The starting design is a 112-residue nanobody directed at a DUF551 domain-containing protein. It has no well-defined seat on that target, as the model cannot place it with confidence. All structures and binding outcomes here are computed, and none is measured.

Target sequence: MSQLDWMSGDTKPDRQGYYETRYDTGCTAITLYSVLGWMPVKTPGNMVSWRPLPPAVEKEEAERHIQELRAAQSHIPMDY

Starting nanobody: EVQLVESGGGLVQAGGSLRLSCVASGINANLDGMAWYRQPPGNERDWVATILFNKIAYADSVKGRFTVSRDNAKNTLYLQMNSLEPEDTATYYCWDVLRQIWGQGTLVTVSS

In silico complex, binder last:
Amino acid sequence: MSQLDWMSGDTKPDRQGYYETRYDTGCTAITLYSVLGWMPVKTPGNMVSWRPLPPAVEKEEAERHIQELRAAQSHIPMDY
Amino acid sequence: EVQLVESGGGLVQAGGSLRLSCVASGINANLDGMAWYRQPPGNERDWVATILFNKIAYADSVKGRFTVSRDNAKNTLYLQMNSLEPEDTATYYCWDVLRQIWGQGTLVTVSS
């Protein structure tokens, strides 16, 4: 059984959290899903699938996302 | 690390009001993405409300009665609960949507 199999983009996760999303352009992104839907990303294309992340990877991506948000709020570039 | 601590729970009569607080503490604590959940006795944890950046959503069962707000200067998330019903009896949790962190919970009991 694989927890990392791609799910159809027509389905939705059952938990708020971070997922890998894949687009019809071939691009992928790490995207937050919430009760408000998928958080917008700058990745070109339409989302066609998503999959869960291993717990350790999700934690790392959540921390990275927080760093990016903090840098944007403080106007101090961390990754720009 | 960030920690979440709820408070404001207690015993209230049906029709009454309570305001719950959730204080976020720690380095880089913020309230950009927060949610309230509740767990009625003997039941699963249910979503109540989410505030994510400038967007807010409520569960149908609480719309018009509950209001989520935040005070970023105090790093405090609020849940104003009005017109409380016995069915609102639950342990209420705040949850940081972005960091994936739960608070400890605060018990609300609504008596008829």
């Amino acid at each position: 059984m694989s927890q990392l199999d791609w799910m159809s983009g027509d389905t939705k996760p059952d938990r708020q959290g971070y997922y890998e999303t894949r687009y019809d352009t071939g691009c992928t992104a790490i995207t937050l899903y919430s009760v408000l839907g998928w958080m917008p990303v700058k990745t070109p294309g339409n989302m066609v699938s998503w999959r869960p992340l291993p717990p350790a990877v999700e934690k790392e991506e959540a921390e990275r996302h927080i760093q990016e948000l903090r840098a944007a709020q403080s106007h101090i570039p961390m990754d720009y | 690390e960030v920690q979440l601590v709820e408070s404001g729970g207690g015993l209230v009569q049906a029709g009454g009001s309570l305001r719950l607080s959730c204080v976020a503490s720690g380095i880089n604590a913020n309230l950009d993405g927060m949610a309230w959940y509740r767990q009625p006795p003997g039941n699963e944890r249910d979503w109540v409300a989410t505030i994510l950046f400038n967007k807010i959503a409520y569960a149908d069962s609480v719309k018009g009665r509950f209001t989520v707000s935040r005070d970023n200067a105090k790093n405090t998330l609020y849940l104003q609960m009005n017109s409380l019903e016995p069915e609102d009896t639950a342990t209420y949790y705040c949850w940081d949507v972005l960091r994936q962190i739960w608070g400890q919970g605060t018990l609300v009991t609504v008596s008829s």

Residues are numbered sequentially along each chain, without an antibody numbering scheme. Every replacement is made in the nanobody and judged against the parent sequence, the best design so far.

## Candidate 1: N30S and V97F

Our model estimates that N30S with V97F boosts binding. A defined pose emerges: S30 in CDR1 hydrogen-bonds to target R70, while F97 in CDR3 rests against target Q16, L32 and S34. A small polar group suits arginine and a broad ring can cover a surface, so either may help. Both enter the parent sequence.

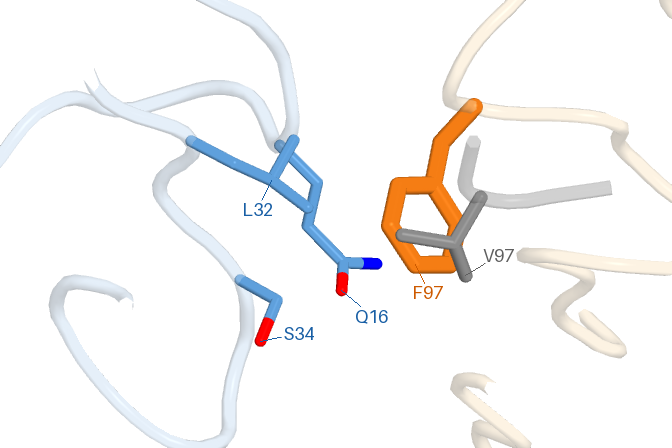
V97F near target Q16, L32 and S34, with the old side chain gray, the new one orange and target residues blue. The close-ups each come from a single predicted structure, whose polar contacts are dashed; the text counts only contacts that most of the models share.

## Candidate 2: L52I

With the parent sequence as the baseline, L52I sharply lowers predicted affinity. L52 in CDR2 nestles against target L32, L36 and Y80, but with isoleucine the pose becomes uncertain. Both side chains are equally large and hydrophobic, which suggests that shape matters here. L52 stays.

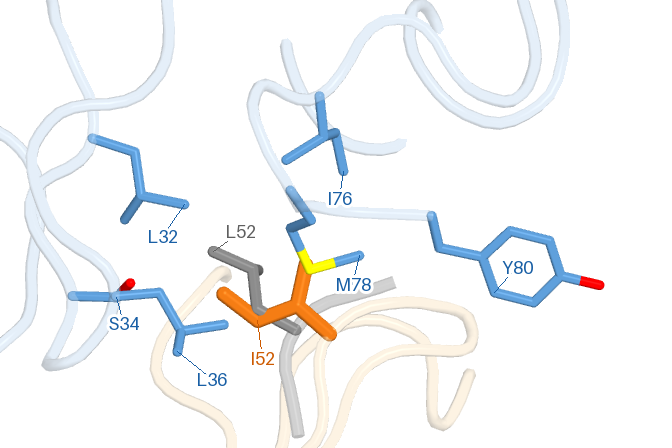
L52I among target L32, L36 and Y80.

## Candidate 3: A29E and L52F

Here A29E and L52F are examined together, and predicted binding is greatly diminished. A29 in CDR1 has no consistent target contact to lose, whereas phenylalanine puts a rigid ring in the hydrophobic site of L52. No reliable pose remains, and neither replacement is kept.

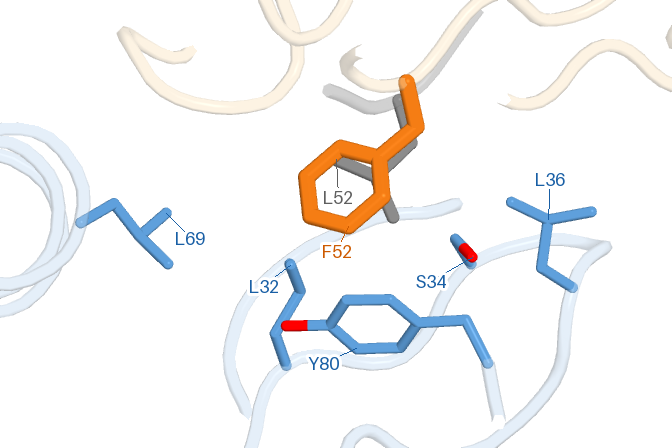
L52F near target L32, L36 and Y80.

## Candidate 4: T50I and F97L

Think of T50I with F97L as a major downgrade to predicted binding. In the parent, T50 in CDR2 touches target V35, and F97 covers target Q16, L32 and S34. The pair removes a hydroxyl and an aromatic ring, and either loss could explain why the pose is no longer defined.

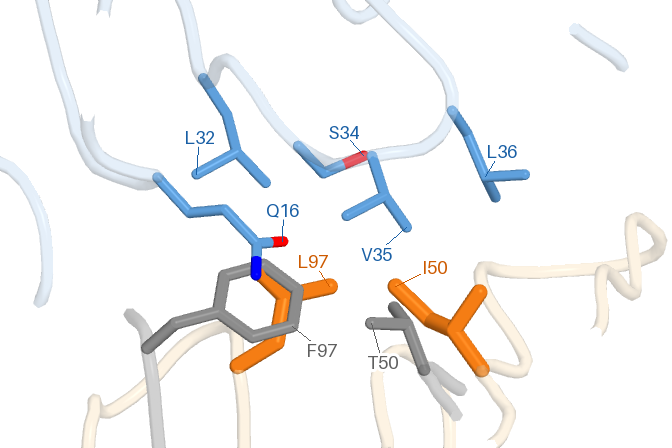
F97L and T50I near target Q16, L32, S34 and V35.

## Candidate 5: A57V and L98R

Predicted binding with A57V and L98R worsens greatly, leaving no dependable pose. A57 in CDR2 only grazes target V35 and L36, while L98 in CDR3 lies against target Y18, L32 and I66. A charge on that hydrophobic patch is a plausible cause, though valine may contribute.

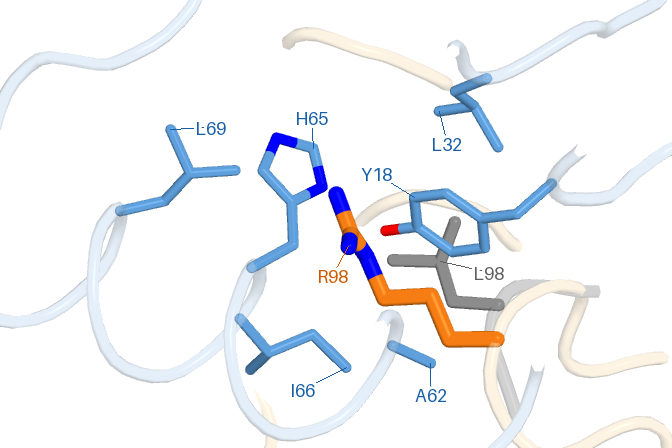
L98R, laid onto the parent's pose, near target Y18, L32 and I66.

## Candidate 6: L52F

Looking at L52F alone, the predicted verdict is unfavorable. The leucine's fit against target L32, L36 and Y80 again gives way to an uncertain pose. The drop is smaller than in candidate 3, suggesting that A29E adds a cost there.

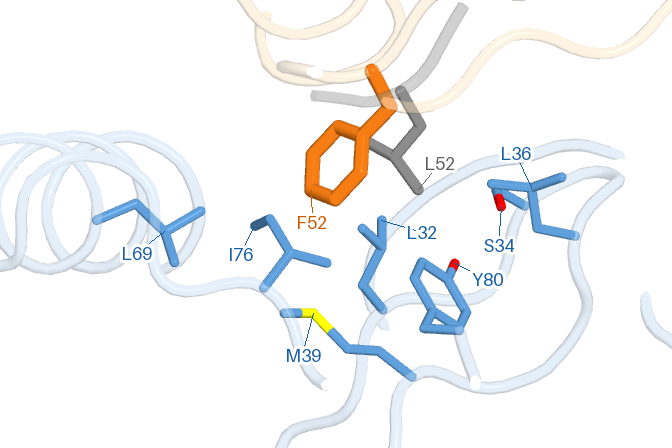
L52F among target L32, L36, M39 and Y80.

## Candidate 7: S30Y

Our model estimates that S30Y diminishes binding. Serine hydrogen-bonds to target R70, but the tyrosine variant cannot be placed reliably. Tyrosine carries its hydroxyl much farther out on a bulky ring, so it is probably a poor stand-in.

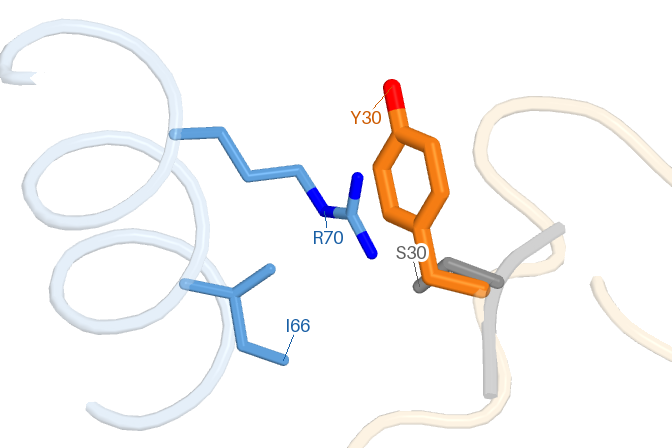
S30Y beside target I66 and R70.

## Candidate 8: D32L and L98I

Against the parent sequence, D32L with L98I lowers predicted affinity. In CDR1, the aspartate brushes target I66 and R70, while the new leucine meets target L69. I98 keeps target Y18 and I66 but loses target L32.

Elsewhere, binder N28 gains a backbone hydrogen bond to target R70, F53 meets target Y80, and K55 bonds to the backbone of target D79. Extra contacts do not guarantee a better prediction, and the parent stands.

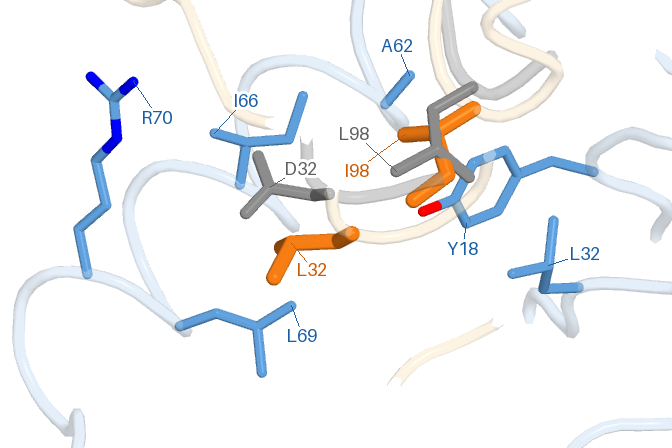
L98I and D32L near target Y18, L32, I66, L69 and R70.

## Candidate 9: S30A and F53V

Here S30A and F53V are examined, and modelled binding is diminished. Alanine still touches target R70 but lacks serine's hydrogen bond. F53 in CDR2 lies against target M39, L69 and I76, whereas the shorter valine only skims target L69 and Q73. Either loss may be responsible.

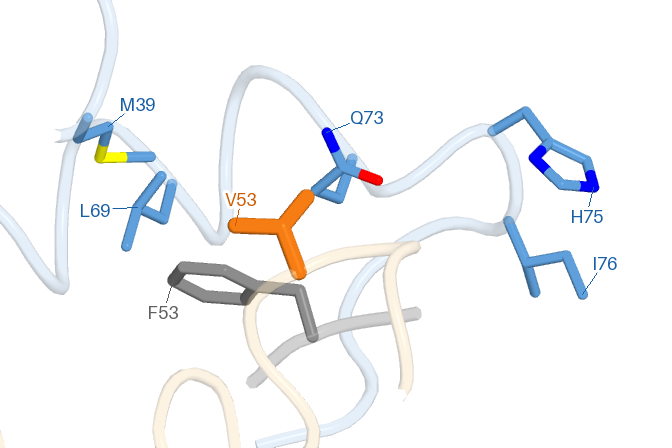
F53V near target M39, L69, Q73 and I76.

## Candidate 10: A29L and A57V

Think of A29L with A57V as a steep downgrade to predicted binding. The pose becomes uncertain, although A29 has no lasting contact and A57 scarcely reaches target V35 and L36. Those contacts do not explain the result. Both candidates carrying A57V fare badly, but it is never tested alone.

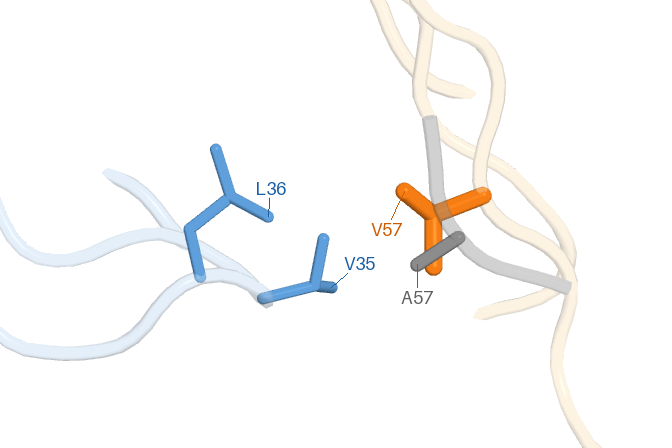
A57V beside target V35 and L36.

## Candidate 11: L52W

Predicted binding with L52W worsens sharply. Tryptophan replaces the leucine lying against target L32, L36 and Y80, and the model can no longer settle on a pose. Together with isoleucine and phenylalanine, this points to a site that needs leucine's particular shape.

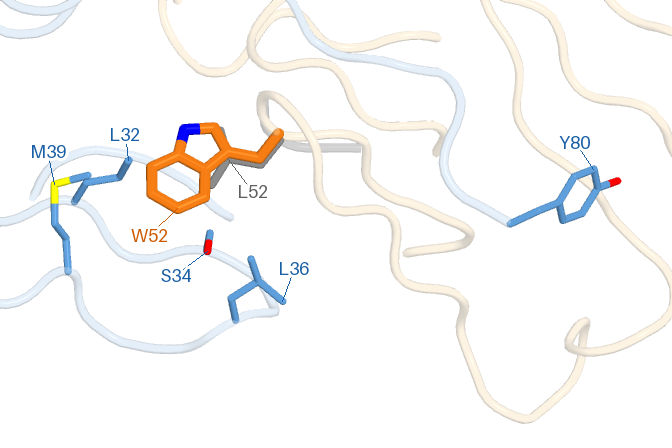
L52W among target L32, L36, M39 and Y80.

## Candidate 12: T50L and F53Q

Looking at T50L with F53Q, the predicted verdict is strongly unfavorable, with no trustworthy pose. Leucine adds bulk where T50 meets target V35, and glutamine brings a polar amide to the hydrophobic target M39, L69 and I76. Either could be a mismatch.

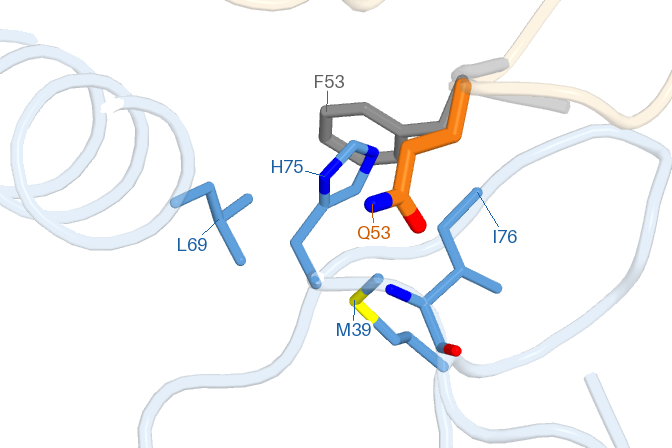
F53Q, laid onto the parent's pose, near target M39, L69 and I76.

## Candidate 13: D32E

Our model estimates that D32E boosts binding. Aspartate makes only glancing contact with target I66 and R70, while glutamate forms a salt bridge with R70. One more methylene probably brings the same negative charge within reach. E32 joins the parent sequence.

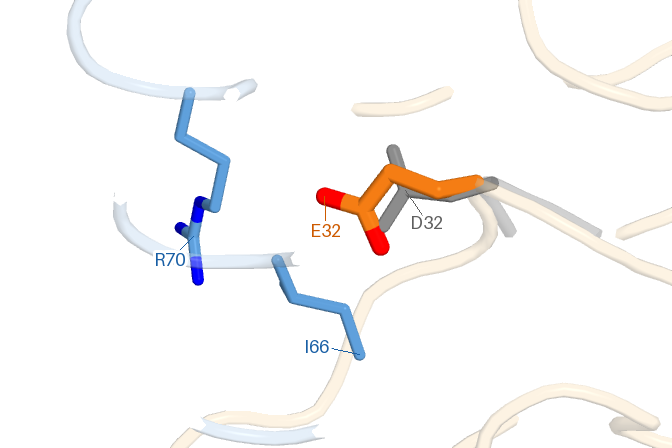
D32E beside target I66 and R70.

## Candidate 14: S30E

Relative to the new parent sequence, S30E lowers predicted affinity. S30 now just brushes target I66 and R70, whereas glutamate lies along R70 and forms a salt bridge with it. However, binder Q100 loses its packing against target R15. A local gain may come at the expense of the wider fit, and S30 stays.

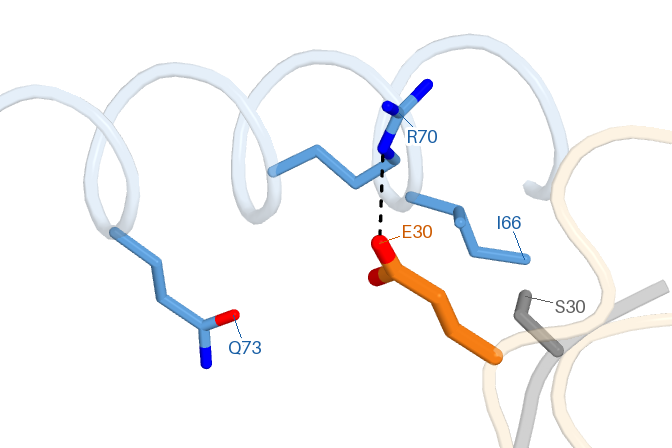
S30E near target I66, R70 and Q73.

## Candidate 15: A35K and L52P

Here A35K and L52P are examined, and predicted binding is severely diminished, with no clear pose. Lysine adds length and charge in CDR1, where A35 lightly touches target Q16. Proline constrains the backbone and removes the leucine that meets target L32, L36 and Y80. Their effects cannot be separated.

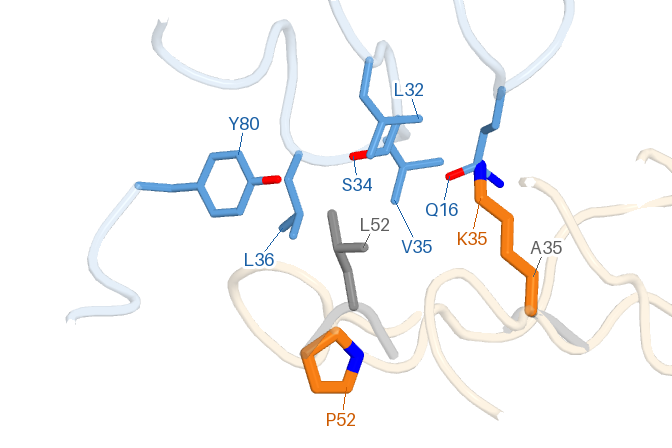
L52P and A35K, laid onto the parent's pose, near target Q16, L32, L36 and Y80.

## Candidate 16: F53Y and F97Q

Think of F53Y with F97Q as a large downgrade to computed binding. Tyrosine adds a hydroxyl where F53 now meets target M39, L69 and M78, and glutamine removes the ring covering target Q16, L32 and S34. Added polarity at either site may be what unsettles the pose.

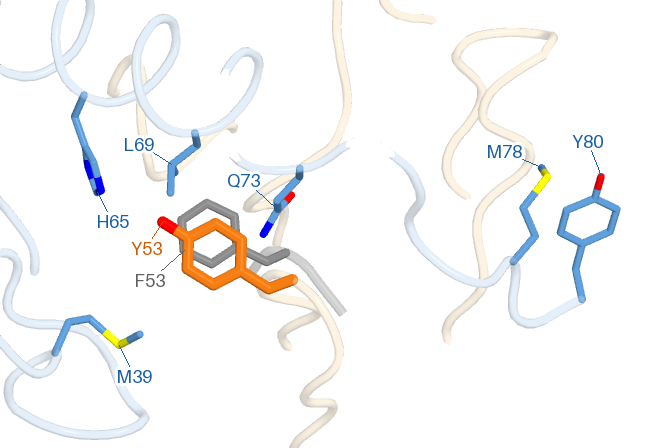
F53Y near target M39, L69 and M78.

## Candidate 17: T50N

Predicted binding with T50N worsens markedly. Threonine sits against target V35, while asparagine leaves the placement unresolved. It stays polar but lacks threonine's methyl group and compact shape, which may be what this site needs.

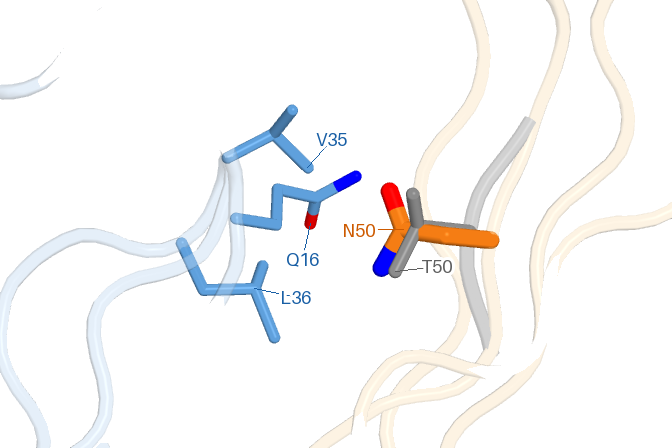
T50N, laid onto the parent's pose, near target Q16, V35 and L36.

## Candidate 18: F53I

Looking at F53I, the predicted verdict is favorable. Of the ring's partners, target M39, L69 and M78, isoleucine keeps only L69. Yet binder E32 now also meets L69, and binder L52 reaches M39. A slimmer hydrophobic side chain may let its neighbors settle closer. I53 is carried forward.

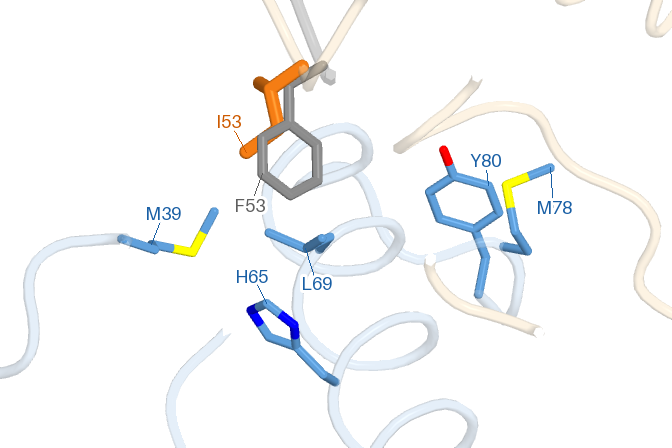
F53I near target M39, L69 and M78.

## Candidate 19: W95H and R99M

Our model estimates that W95H with R99M, both in CDR3, boosts binding. W95 rests on target R15 and Q16, while histidine keeps no stable contact. R99 touches target I66 but sits close to the like charge of target R70. Neutral methionine removes that repulsion and lies along target K59, E63 and I66.

Binder I27 also gains a backbone hydrogen bond to target R70, and E32 hydrogen-bonds to target Q73. Charge relief is a plausible explanation, but neither replacement is tested alone. Both are kept.

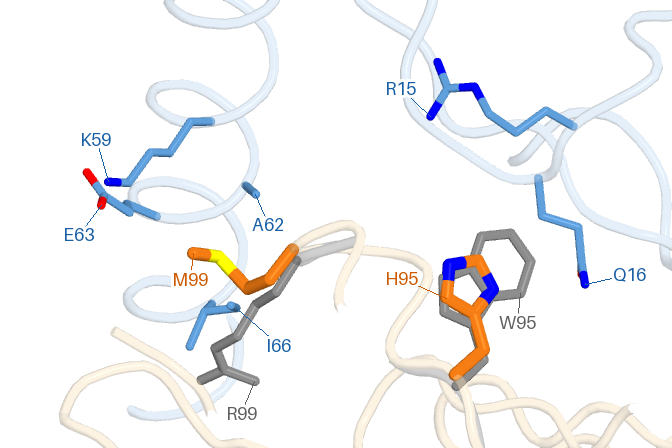
R99M and W95H near target R15, Q16, K59, E63 and I66.

## What this target wants

Candidate 19 is the best design overall, carrying N30S, D32E, F53I, W95H, V97F and R99M. It has a confidently modelled interface and is predicted to bind far better than the start.

Final nanobody: EVQLVESGGGLVQAGGSLRLSCVASGINASLEGMAWYRQPPGNERDWVATILINKIAYADSVKGRFTVSRDNAKNTLYLQMNSLEPEDTATYYCHDFLMQIWGQGTLVTVSS

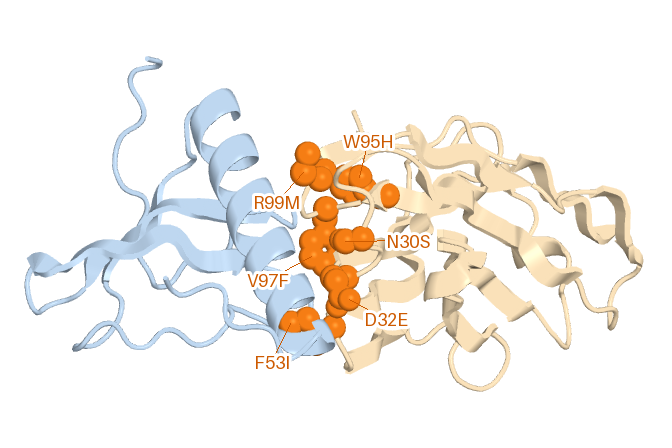
The final complex, with the target pale blue, the nanobody pale orange and side chains that differ from the start as orange spheres.

The predictions favor a well-fitted hydrophobic center. Binder L52 meets target L32, L36 and M39, L98 meets target Y18 and L32, and the ring of F97 covers target Q16, L32 and S34. Threonine suits binder position 50, where it touches target V35 and hydrogen-bonds to target Q16. At the edge, binder Y37 and Q100 also bond to target Q16, and Q100 to target R15.

Along the target helix, the predictions favor a small serine at binder position 30 against I66, isoleucine at 53 against L69, and glutamate at 32, which finally meets L69 and Q73. Target R70 bonds to the backbone of binder I27 and A29, and neutral M99 appears to suit the stretch from target K59 to I66.

The predictions argue against reshaping L52, putting asparagine at 50, or enlarging S30, even to gain a salt bridge. Less certainly, since the evidence comes from paired replacements, they discourage enlarging A29 or A57, removing the ring at 97, adding polarity at 53, and placing a positive charge at 98 or 99.